Side-chain substitutions in a nanobody against a MerR-type HTH protein

The target is an HTH merR-type domain-containing protein from the Terrabacteria group, possibly a single domain of it. The binder is a 121-residue nanobody.

Target sequence: MDKNQPLYVISIAAELVGMHPQTLRLYERIGLIKPRRSERKTRLYSDEDIERLRKIQHLTQDLGVNLAGAEVILGMIGKLDTMRQEMEQEMEQMREEMEEEVRRIKQRFEGESVEEI

Starting design: QVQLQESGGGLVQPGGSLRLSCAASGRTTNVLRSSWFRQAPGKEREFVAVANLITGKTFYADSVQGRFTVSRDDAKNTVYLQMNSLKPEDTAVYYCAINRELSPLSETTYWGQGTQVTVSS

Here is the predicted structure of the unmutated complex.
Amino acid sequence: MDKNQPLYVISIAAELVGMHPQTLRLYERIGLIKPRRSERKTRLYSDEDIERLRKIQHLTQDLGVNLAGAEVILGMIGKLDTMRQEMEQEMEQMREEMEEEVRRIKQRFEGESVEEI
Amino acid sequence: QVQLQESGGGLVQPGGSLRLSCAASGRTTNVLRSSWFRQAPGKEREFVAVANLITGKTFYADSVQGRFTVSRDDAKNTVYLQMNSLKPEDTAVYYCAINRELSPLSETTYWGQGTQVTVSS
């Protein structure tokens, strides 16, 4: 159940975000979104694409950021998300290694306790 | 945290009808849209229907347009998919999903476990 699966044709995607389809085409052309293509080359927009379109709306309409600024901000958010994911993976790996070491220590002590009796 | 539970699936003859339910529990505020997807064996999951909960508009895949209808009961936090004139091609596991807005810059999708719909004589 991948948020990135192609889900919506351009007419539906445009309606979901309250934009004109030509605005979505412009955003693709300048690199703000990258929808997938079907085998018949139809543009398909995922839930992630919808979320990104709503972010662009917020930056441009609510905060007054122009499209060039919106691109920079979205890129920075993406880099921060990547860094956060990498840190979370490293912390989970450390936690798993610590749990395995505790398990090994417990197995040694359980063996020693039985033998010492 | 939001949990979704689909129900209403089953075996039905071609031309028959079923109503699927998707009950939401937990933190159900700020829902942007609710949707239905389906996945037949060996096929990719495909879009079926979506209700834009901000505007109230509904949209359907071409293959189900005119046969399926999405409705909602806000008091029960439940979304329905009414499926009429069912065909063998509608056989699939049906999933409901909701997208919640966490902030203007973030949303999260919650999925149900799915309910089987089988259309055969």
């Amino acid at each position: 159940m991948d948020k990135n699966q192609p889900l919506y044709v351009i007419s539906i995607a445009a309606e979901l975000v309250g934009m004109h389809p030509q605005t979505l085409r412009l955003y693709e052309r300048i690199g703000l979104i990258k929808p997938r293509r079907s085998e018949r080359k139809t543009r398909l927009y995922s839930d992630e694409d919808i979320e990104r379109l709503r972010k662009i709306q917020h930056l441009t309409q609510d905060l007054g950021v122009n499209l060039a600024g919106a691109e920079v901000i979205l890129g920075m958010i993406g880099k921060l998300d990547t860094m956060r994911q990498e840190m979370e993976q490293e912390m989970e790996q450390m936690r798993e290694e610590m749990e395995e070491e505790v398990r090994r220590i417990k197995q040694r002590f359980e063996g020693e306790s039985v033998e010492e009796i | 945290q939001v949990q979704l539970q689909e129900s209403g699936g089953g075996l039905v003859q071609p031309g028959g009808s079923l109503r699927l339910s998707c009950a939401a529990s937990g933190r159900t505020t700020n829902v942007l849209r609710s949707s239905w997807f389906r996945q037949a064996p060996g096929k990719e999951r495909e879009f079926v229907a979506v209700a834009n909960l901000i505007t109230g508009k509904t949209f359907y895949a071409d293959s189900v347009q005119g046969r399926f209808t999405v409705s909602r009961d806000d008091a029960k936090n439940t979304v329905y998919l009414q499926m009429n004139s069912l065909k063998p091609e509608d056989t699939a596991v049906y999933y409901c999903a909701i997208n919640r807005e966490l902030s203007p810059l973030s949303e999260t999708t919650y999925w149900g476990q799915g309910t089987q719909v089988t259309v055969s004589s």

All structures and effects on binding described here are computed predictions, not measurements. Residues are numbered sequentially along each chain, without an antibody numbering scheme.

In the starting design, binder residues Phe47, Val50 and Phe59 cover a largely hydrophobic patch around the target's Tyr8, Ile12 and Leu16. Arg33 in CDR1 forms a salt bridge with target Asp47. In CDR3, Glu101 and Glu107 pair with target Arg54, while Pro104 and Leu105 rest against target His58. Each trial modifies the baseline, meaning the best design so far.

1. Glu101 to Pro replaces the CDR3 residue that forms a salt bridge with target Arg54. There is reason to expect that this weakens binding, so the baseline stays. The variant cannot be placed reliably on the target; the lost charge or proline's constraint on the loop could be responsible.

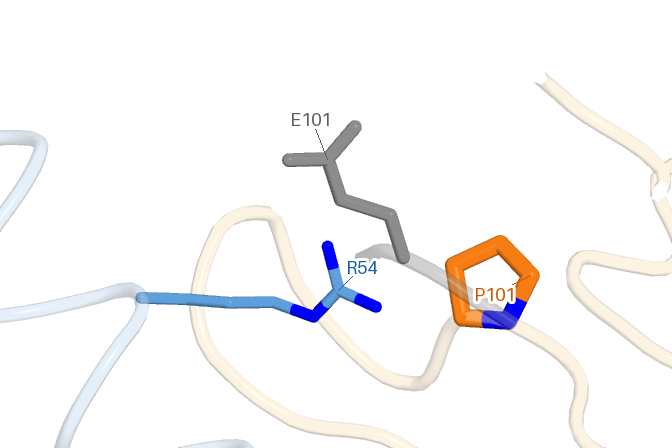
Glu101 to Pro beside target Arg54, with the old side chain gray, the new one orange and the target residue blue. Each close-up shows one of several predicted models, with close polar atoms joined by dashes; the text counts only contacts that most of the models share.

2. Arg33 to Ser, Lys57 to Met and Ser106 to Thr alter all three CDRs. Arg33 contacts target Asp47 and Ile50, Lys57 pairs with target Glu15, and Ser106 grazes target Glu51. The variant is predicted to bind far less tightly than the baseline and is discarded. No dependable pose emerges. Removing two salt bridges is a plausible cause, though the substitutions cannot be judged separately.

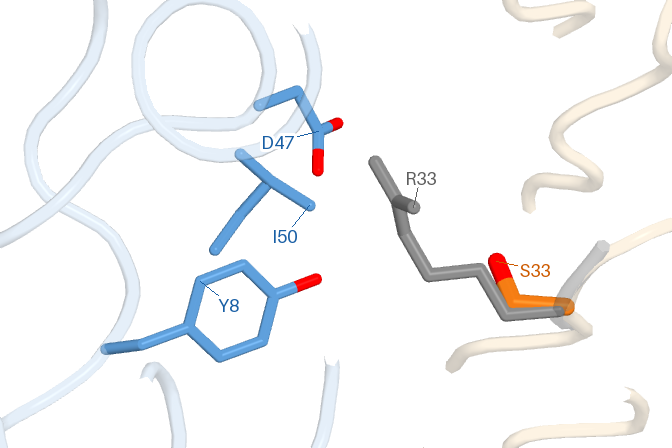
Arg33 to Ser, overlaid on the earlier pose, with target Tyr8, Asp47 and Ile50.

3. Leu32 to Val shortens a CDR1 side chain that lies against target Arg54. This presumably makes the binder far inferior to the baseline, and leucine stays. The new contacts are uncertain, but valine, which branches next to the backbone, may fail to reproduce leucine's fit.

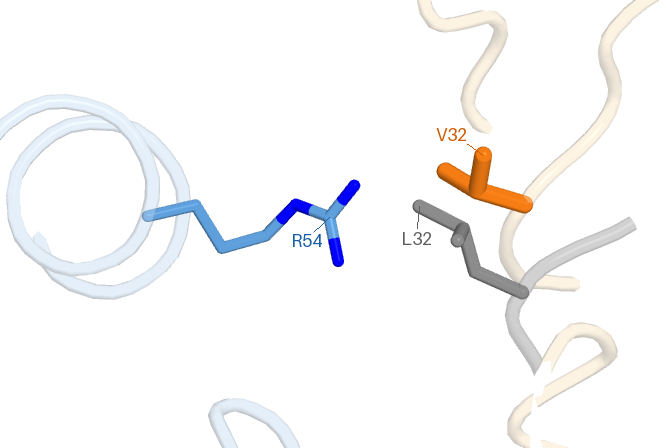
Leu32 to Val with target Arg54.

4. Val50 to Pro changes a CDR2 residue that touches target Tyr8 and Leu16. In the modelled complex, the variant binds much less favorably than the baseline and is dropped. Its pose is unresolved. Proline removes a backbone NH and may distort the strand that presents this hydrophobic contact.

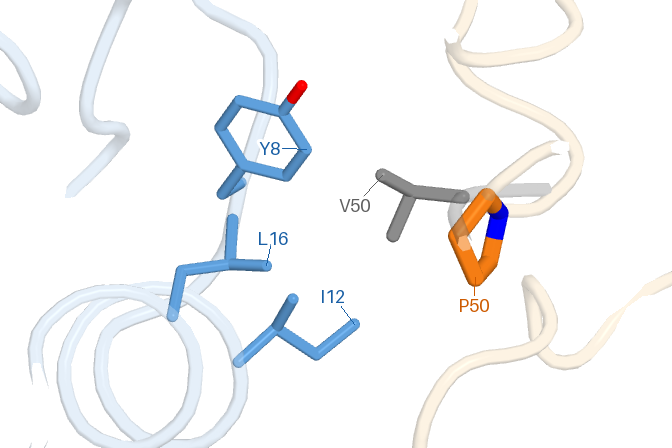
Val50 to Pro, overlaid on the earlier pose, with target Tyr8, Ile12 and Leu16.

5. Arg33 to Phe, Val50 to Asn and Glu101 to Asp come together. On the target, Arg33 contacts Asp47 and Ile50, Val50 contacts Tyr8 and Leu16, and Glu101 pairs with Arg54. Binding probably deteriorates sharply, so none is kept. With no trustworthy pose, a lost salt bridge and a polar group on the hydrophobic patch are only possible explanations.

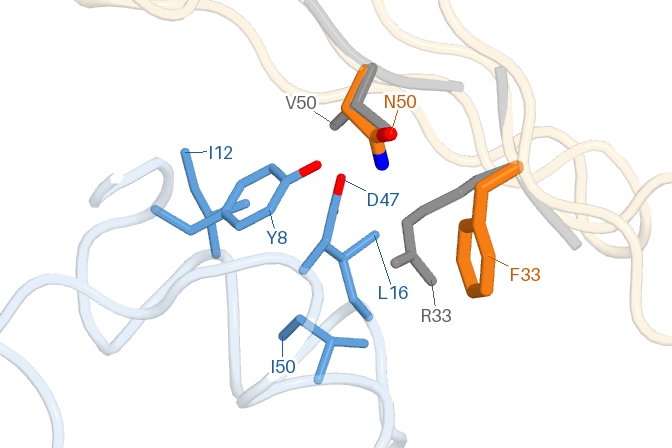
Arg33 to Phe and Val50 to Asn, overlaid on the earlier pose, with target Tyr8, Ile12, Leu16, Asp47 and Ile50.

6. Leu32 to Met puts an unbranched side chain where leucine meets target Arg54. The binder is expected to hold the target less firmly, and the baseline stands. No clear pose is found. Since valine also fares poorly, shape seems to matter here beyond hydrophobicity alone.

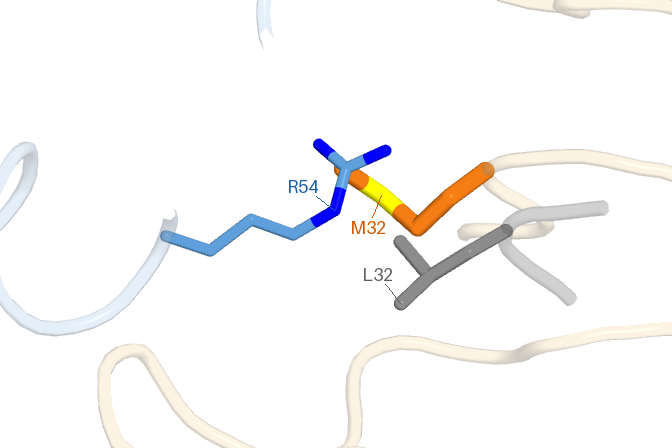
Leu32 to Met with target Arg54.

7. Leu32 to Tyr, Leu105 to Phe and Glu107 to Asp are combined. Leu32 touches target Arg54, and Leu105 touches target Lys55 and His58. Glu107 pairs with target Arg54 but also lies near target Glu51. The variant is presumably a poorer binder than the baseline and is set aside. Its placement is uncertain, so contacts cannot explain the result, though the rings may fit less well than the leucines.

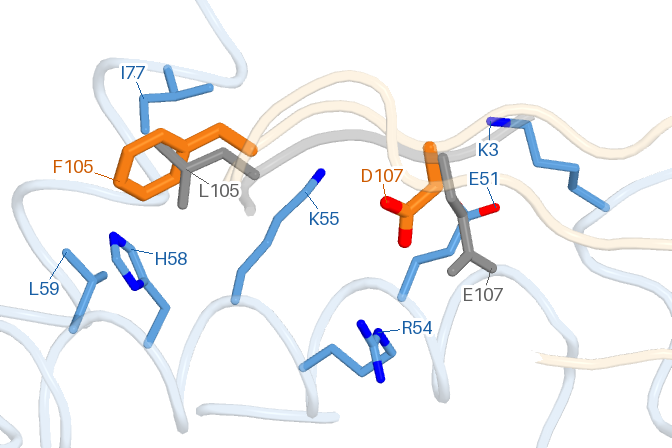
Leu105 to Phe and Glu107 to Asp with target Lys3, Glu51, Arg54, Lys55, His58, Leu59 and Ile77.

8. Glu107 to Asn removes a charge from CDR3. Besides pairing with target Arg54, Glu107 presses against the like-charged target Glu51 and makes a backbone hydrogen bond to it. The modelled variant binds more favorably and becomes the baseline. Asn107 still touches Glu51, but the pose shifts. Binder Ser35 and Trp111 gain hydrogen bonds to target Tyr8 and the Asn4 backbone, respectively, and Leu105 reaches target Ile77. Binder Lys57 and Glu101 lose their salt bridges, and Asn52 leaves target Leu16. Relief of repulsion, together with the new contacts, may outweigh these losses.

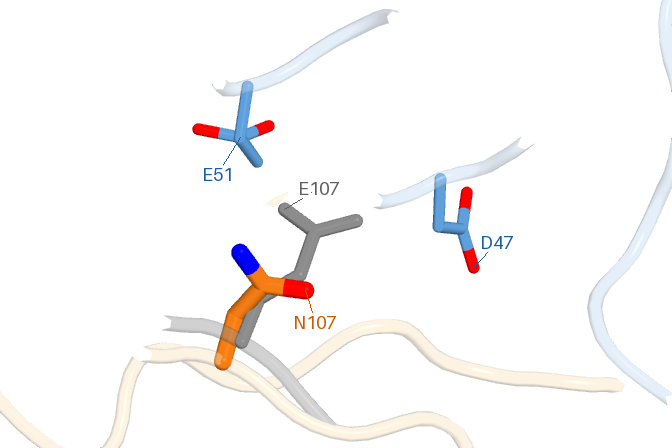
Glu107 to Asn with target Asp47 and Glu51, the old binder overlaid on the new pose.

9. Ile54 to Pro in CDR2 accompanies Asn99 to Ser and Ser106 to Arg in CDR3. Binder Ile54 only brushes target Arg54, Asn99 hydrogen-bonds to target Asp47, and Ser106 has no lasting contact. Binding probably improves, and all three enter the baseline. Pro54 remains peripheral, Ser99 keeps the hydrogen bond, and Arg106 reaches target Asp81 and Gln85, although target Arg84 is close. Binder Ser103 and Asn107 gain hydrogen bonds to Asp81 and the Asp47 backbone, respectively, and Asn52 returns to target Leu16. Binder Ser35 and Asn107 lose their respective contacts with target Tyr8 and Glu51. The wider reach of CDR3 may explain the gain, but no single substitution can be credited.

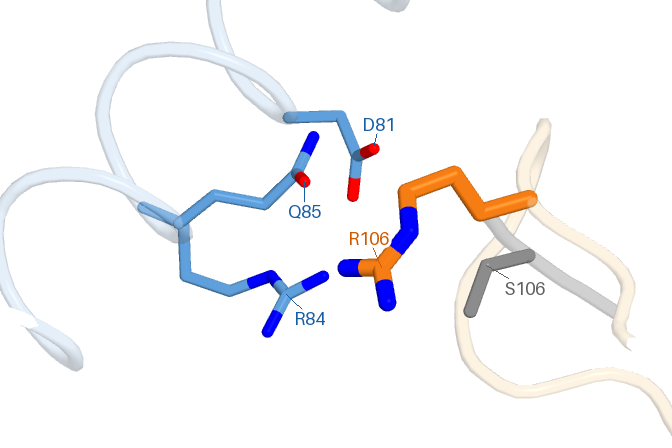
Ser106 to Arg with target Asp81, Arg84 and Gln85.

10. Arg33 to Phe, Phe59 to Asn and Asn107 to Lys are made together. Arg33 now bridges target Asp47 and Glu51 and touches Leu16 and Ile50. Phe59 covers target Glu15 and Leu16, and Asn107 bonds to the Asp47 backbone. The binder is predicted to hold the target far less firmly, so the baseline stays. No reliable pose results, but losing both salt bridges and aromatic packing could account for the drop.

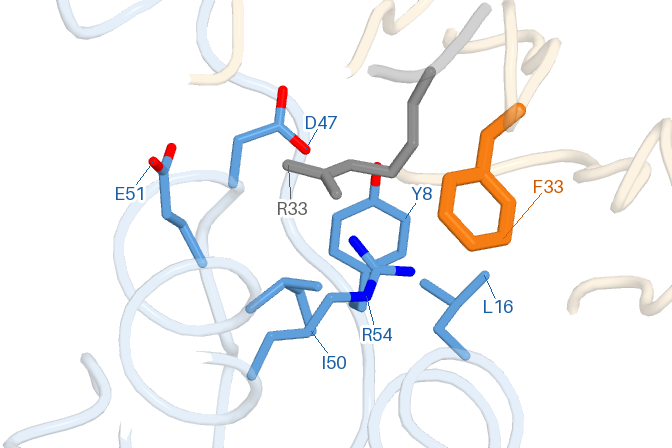
Arg33 to Phe with target Tyr8, Leu16, Asp47, Ile50, Glu51 and Arg54.

11. Val50 to Ile, Asn52 to Lys and Thr109 to Ser alter CDR2 and CDR3. Val50 touches target Tyr8 and Leu16, Asn52 lies on Leu16 and bonds to its backbone, and Thr109 touches target Pro6 and bonds to Asp47. There is reason to expect much weaker binding, and the variant is discarded. In a shifted pose, Ile50 keeps valine's partners, but Lys52 and Ser109 merely skim the target, and binder Arg33 parts from target Glu51. The two lost hydrogen bonds may contribute, though neither is tested alone here.

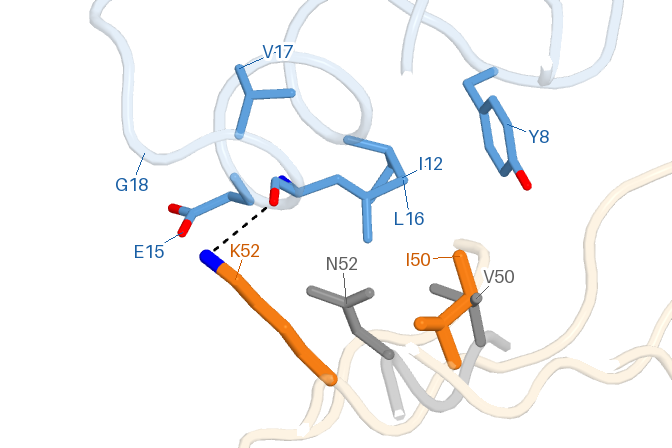
Val50 to Ile and Asn52 to Lys with target Tyr8, Ile12, Glu15, Leu16, Val17 and Gly18.

12. Arg106 to Phe replaces the CDR3 side chain lying on target Asp81 and Gln85. The complex is computed to be far less tight than the baseline's, so arginine stays. Phe106 finds no stable partner, and the pose shifts, separating binder Arg33 from target Glu51 and binder Phe37 from target Leu7. This polar stretch of helix seems to suit a long, positive side chain better than a hydrophobic ring.

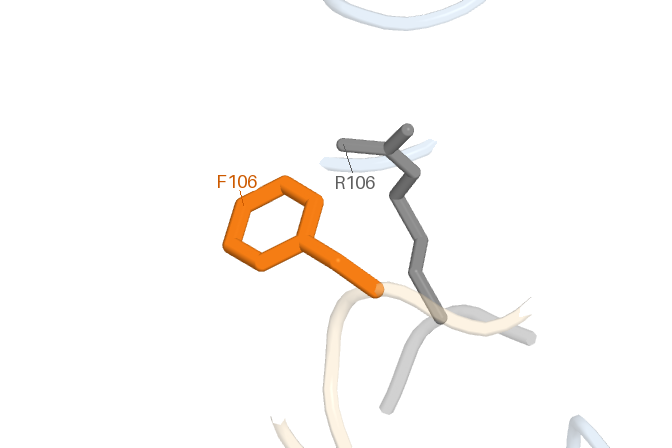
Arg106 to Phe, the old binder overlaid on the new pose, with no target residue near enough to draw.

13. Arg33 to Pro, Phe59 to Gly and Ser99 to Gly shrink three side chains. Arg33 pairs with target Asp47 and Glu51, Phe59 covers target Glu15 and Leu16, and Ser99 bonds to Asp47. The binder is presumably far inferior to the baseline and is not kept. Its pose is undetermined; both missing contacts and altered backbone flexibility could contribute.

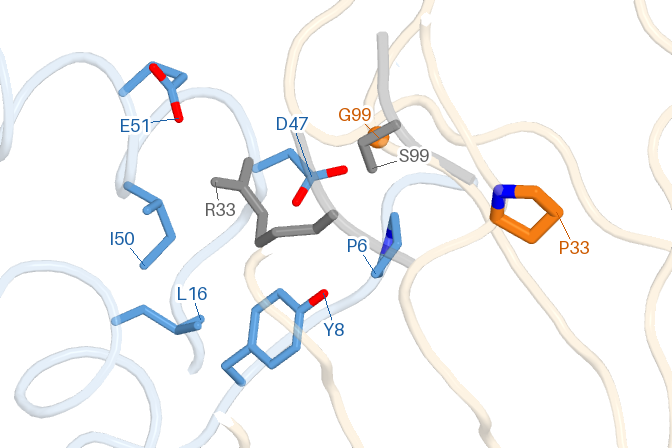
Arg33 to Pro and Ser99 to Gly, overlaid on the earlier pose, with target Pro6, Tyr8, Leu16, Asp47, Ile50 and Glu51.

14. Val50 to Lys introduces a charge where valine meets target Tyr8 and Leu16. The modelled variant binds much less favorably, and valine stays. No convincing pose is found. Burying a charge is generally costly, and this site appears to prefer a compact hydrophobic residue on an undistorted strand.

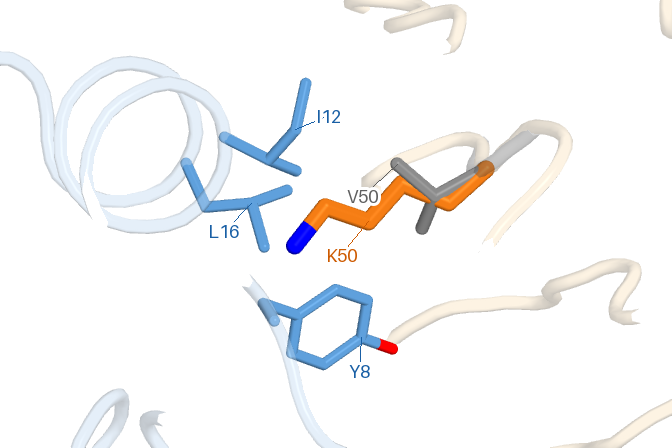
Val50 to Lys, overlaid on the earlier pose, with target Tyr8, Ile12 and Leu16.

15. Thr109 to Val exchanges a hydroxyl for a methyl in a CDR3 residue that touches target Pro6 and hydrogen-bonds to Asp47. Binding probably deteriorates, so threonine stays. Val109 touches Asp47 without bonding to it, and the pose shifts, taking binder Val50 off target Tyr8. Because the two side chains are similar in shape, the lost hydroxyl is a likely cause, although the earlier serine's scant contact suggests that shape counts too.

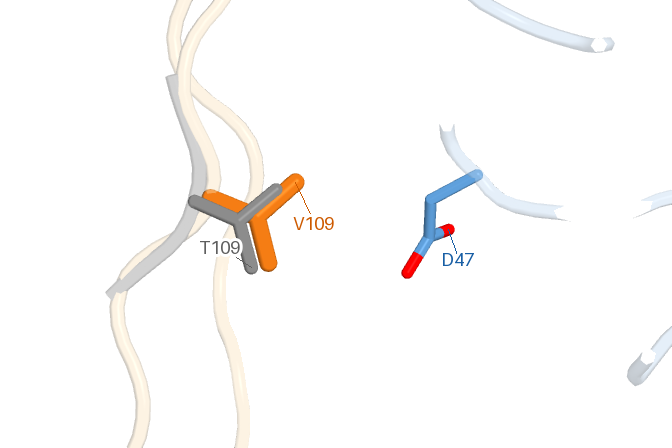
Thr109 to Val with target Asp47, the old binder overlaid on the new pose.

16. Ser99 to Tyr enlarges a CDR3 residue that hydrogen-bonds to target Asp47. The binder is expected to hold the target much less firmly, and the baseline stands. Tyr99 lies against target Glu51 instead, and in the shifted pose binder Leu32 and Arg33 lose their contacts with that residue. Asparagine and serine both bond to Asp47 from here, so the ring is probably too bulky.

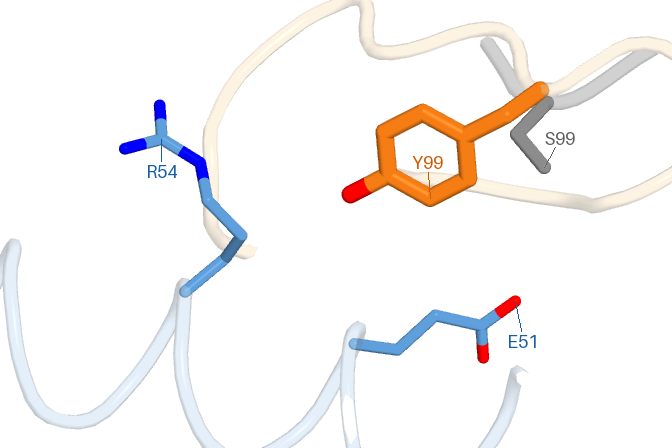
Ser99 to Tyr with target Glu51 and Arg54, the old binder overlaid on the new pose.

17. Asn52 to Asp adds a negative charge to a CDR2 residue that lies on target Leu16 and bonds to its backbone. There is reason to expect stronger binding, and the variant becomes the baseline. Asp52 gives up the hydrogen bond but stays against Leu16 and forms a salt bridge with target Arg54. The gain likely comes from adding a complementary charge with almost no change in shape.

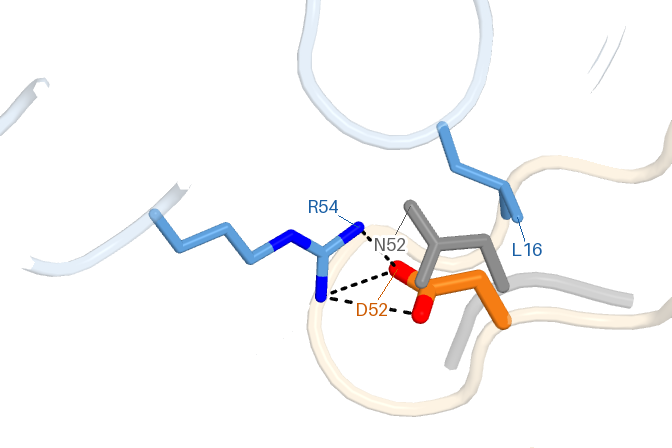
Asn52 to Asp with target Leu16 and Arg54.

The best design carries Asn52 to Asp, Ile54 to Pro, Asn99 to Ser, Ser106 to Arg and Glu107 to Asn. It is predicted to bind far better than the starting design, with moderate confidence in the modelled interface.

Final design: QVQLQESGGGLVQPGGSLRLSCAASGRTTNVLRSSWFRQAPGKEREFVAVADLPTGKTFYADSVQGRFTVSRDDAKNTVYLQMNSLKPEDTAVYYCAISRELSPLRNTTYWGQGTQVTVSS

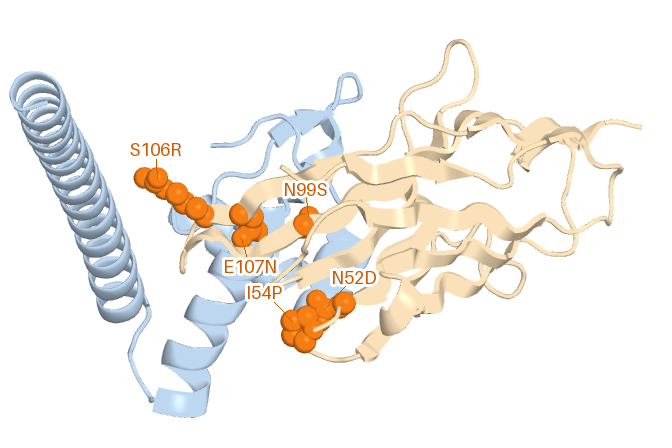
The whole final complex, with the target pale blue, the binder pale orange and side chains that differ from the start as orange spheres.

The predictions favor a binder that covers the target's Pro6, Leu7, Tyr8, Ile12 and Leu16 with hydrophobic side chains: phenylalanines at binder positions 37, 47 and 59, and a compact valine at 50. Facing the target's acidic Asp47, Glu48 and Glu51, they favor leucine at 32, arginine at 33, a small hydrogen-bonding residue at 99, neutral asparagine at 107 and threonine at 109. The case for Arg33 and the phenylalanines rests on their contacts and, at most, on combined substitutions. Aspartate at binder position 52 complements target Arg54. In CDR3, Pro104 and Leu105 cover target Ile77, while Ser103 and Arg106 supply polar partners for target Asp81.

The predictions disfavor proline or lysine at 50, valine or methionine at 32, proline at 101, aromatic rings at 99 or 106, valine at 109 and an acid at 107. They also suggest that a salt bridge can be worth giving up when it holds a side chain next to a like charge on the target.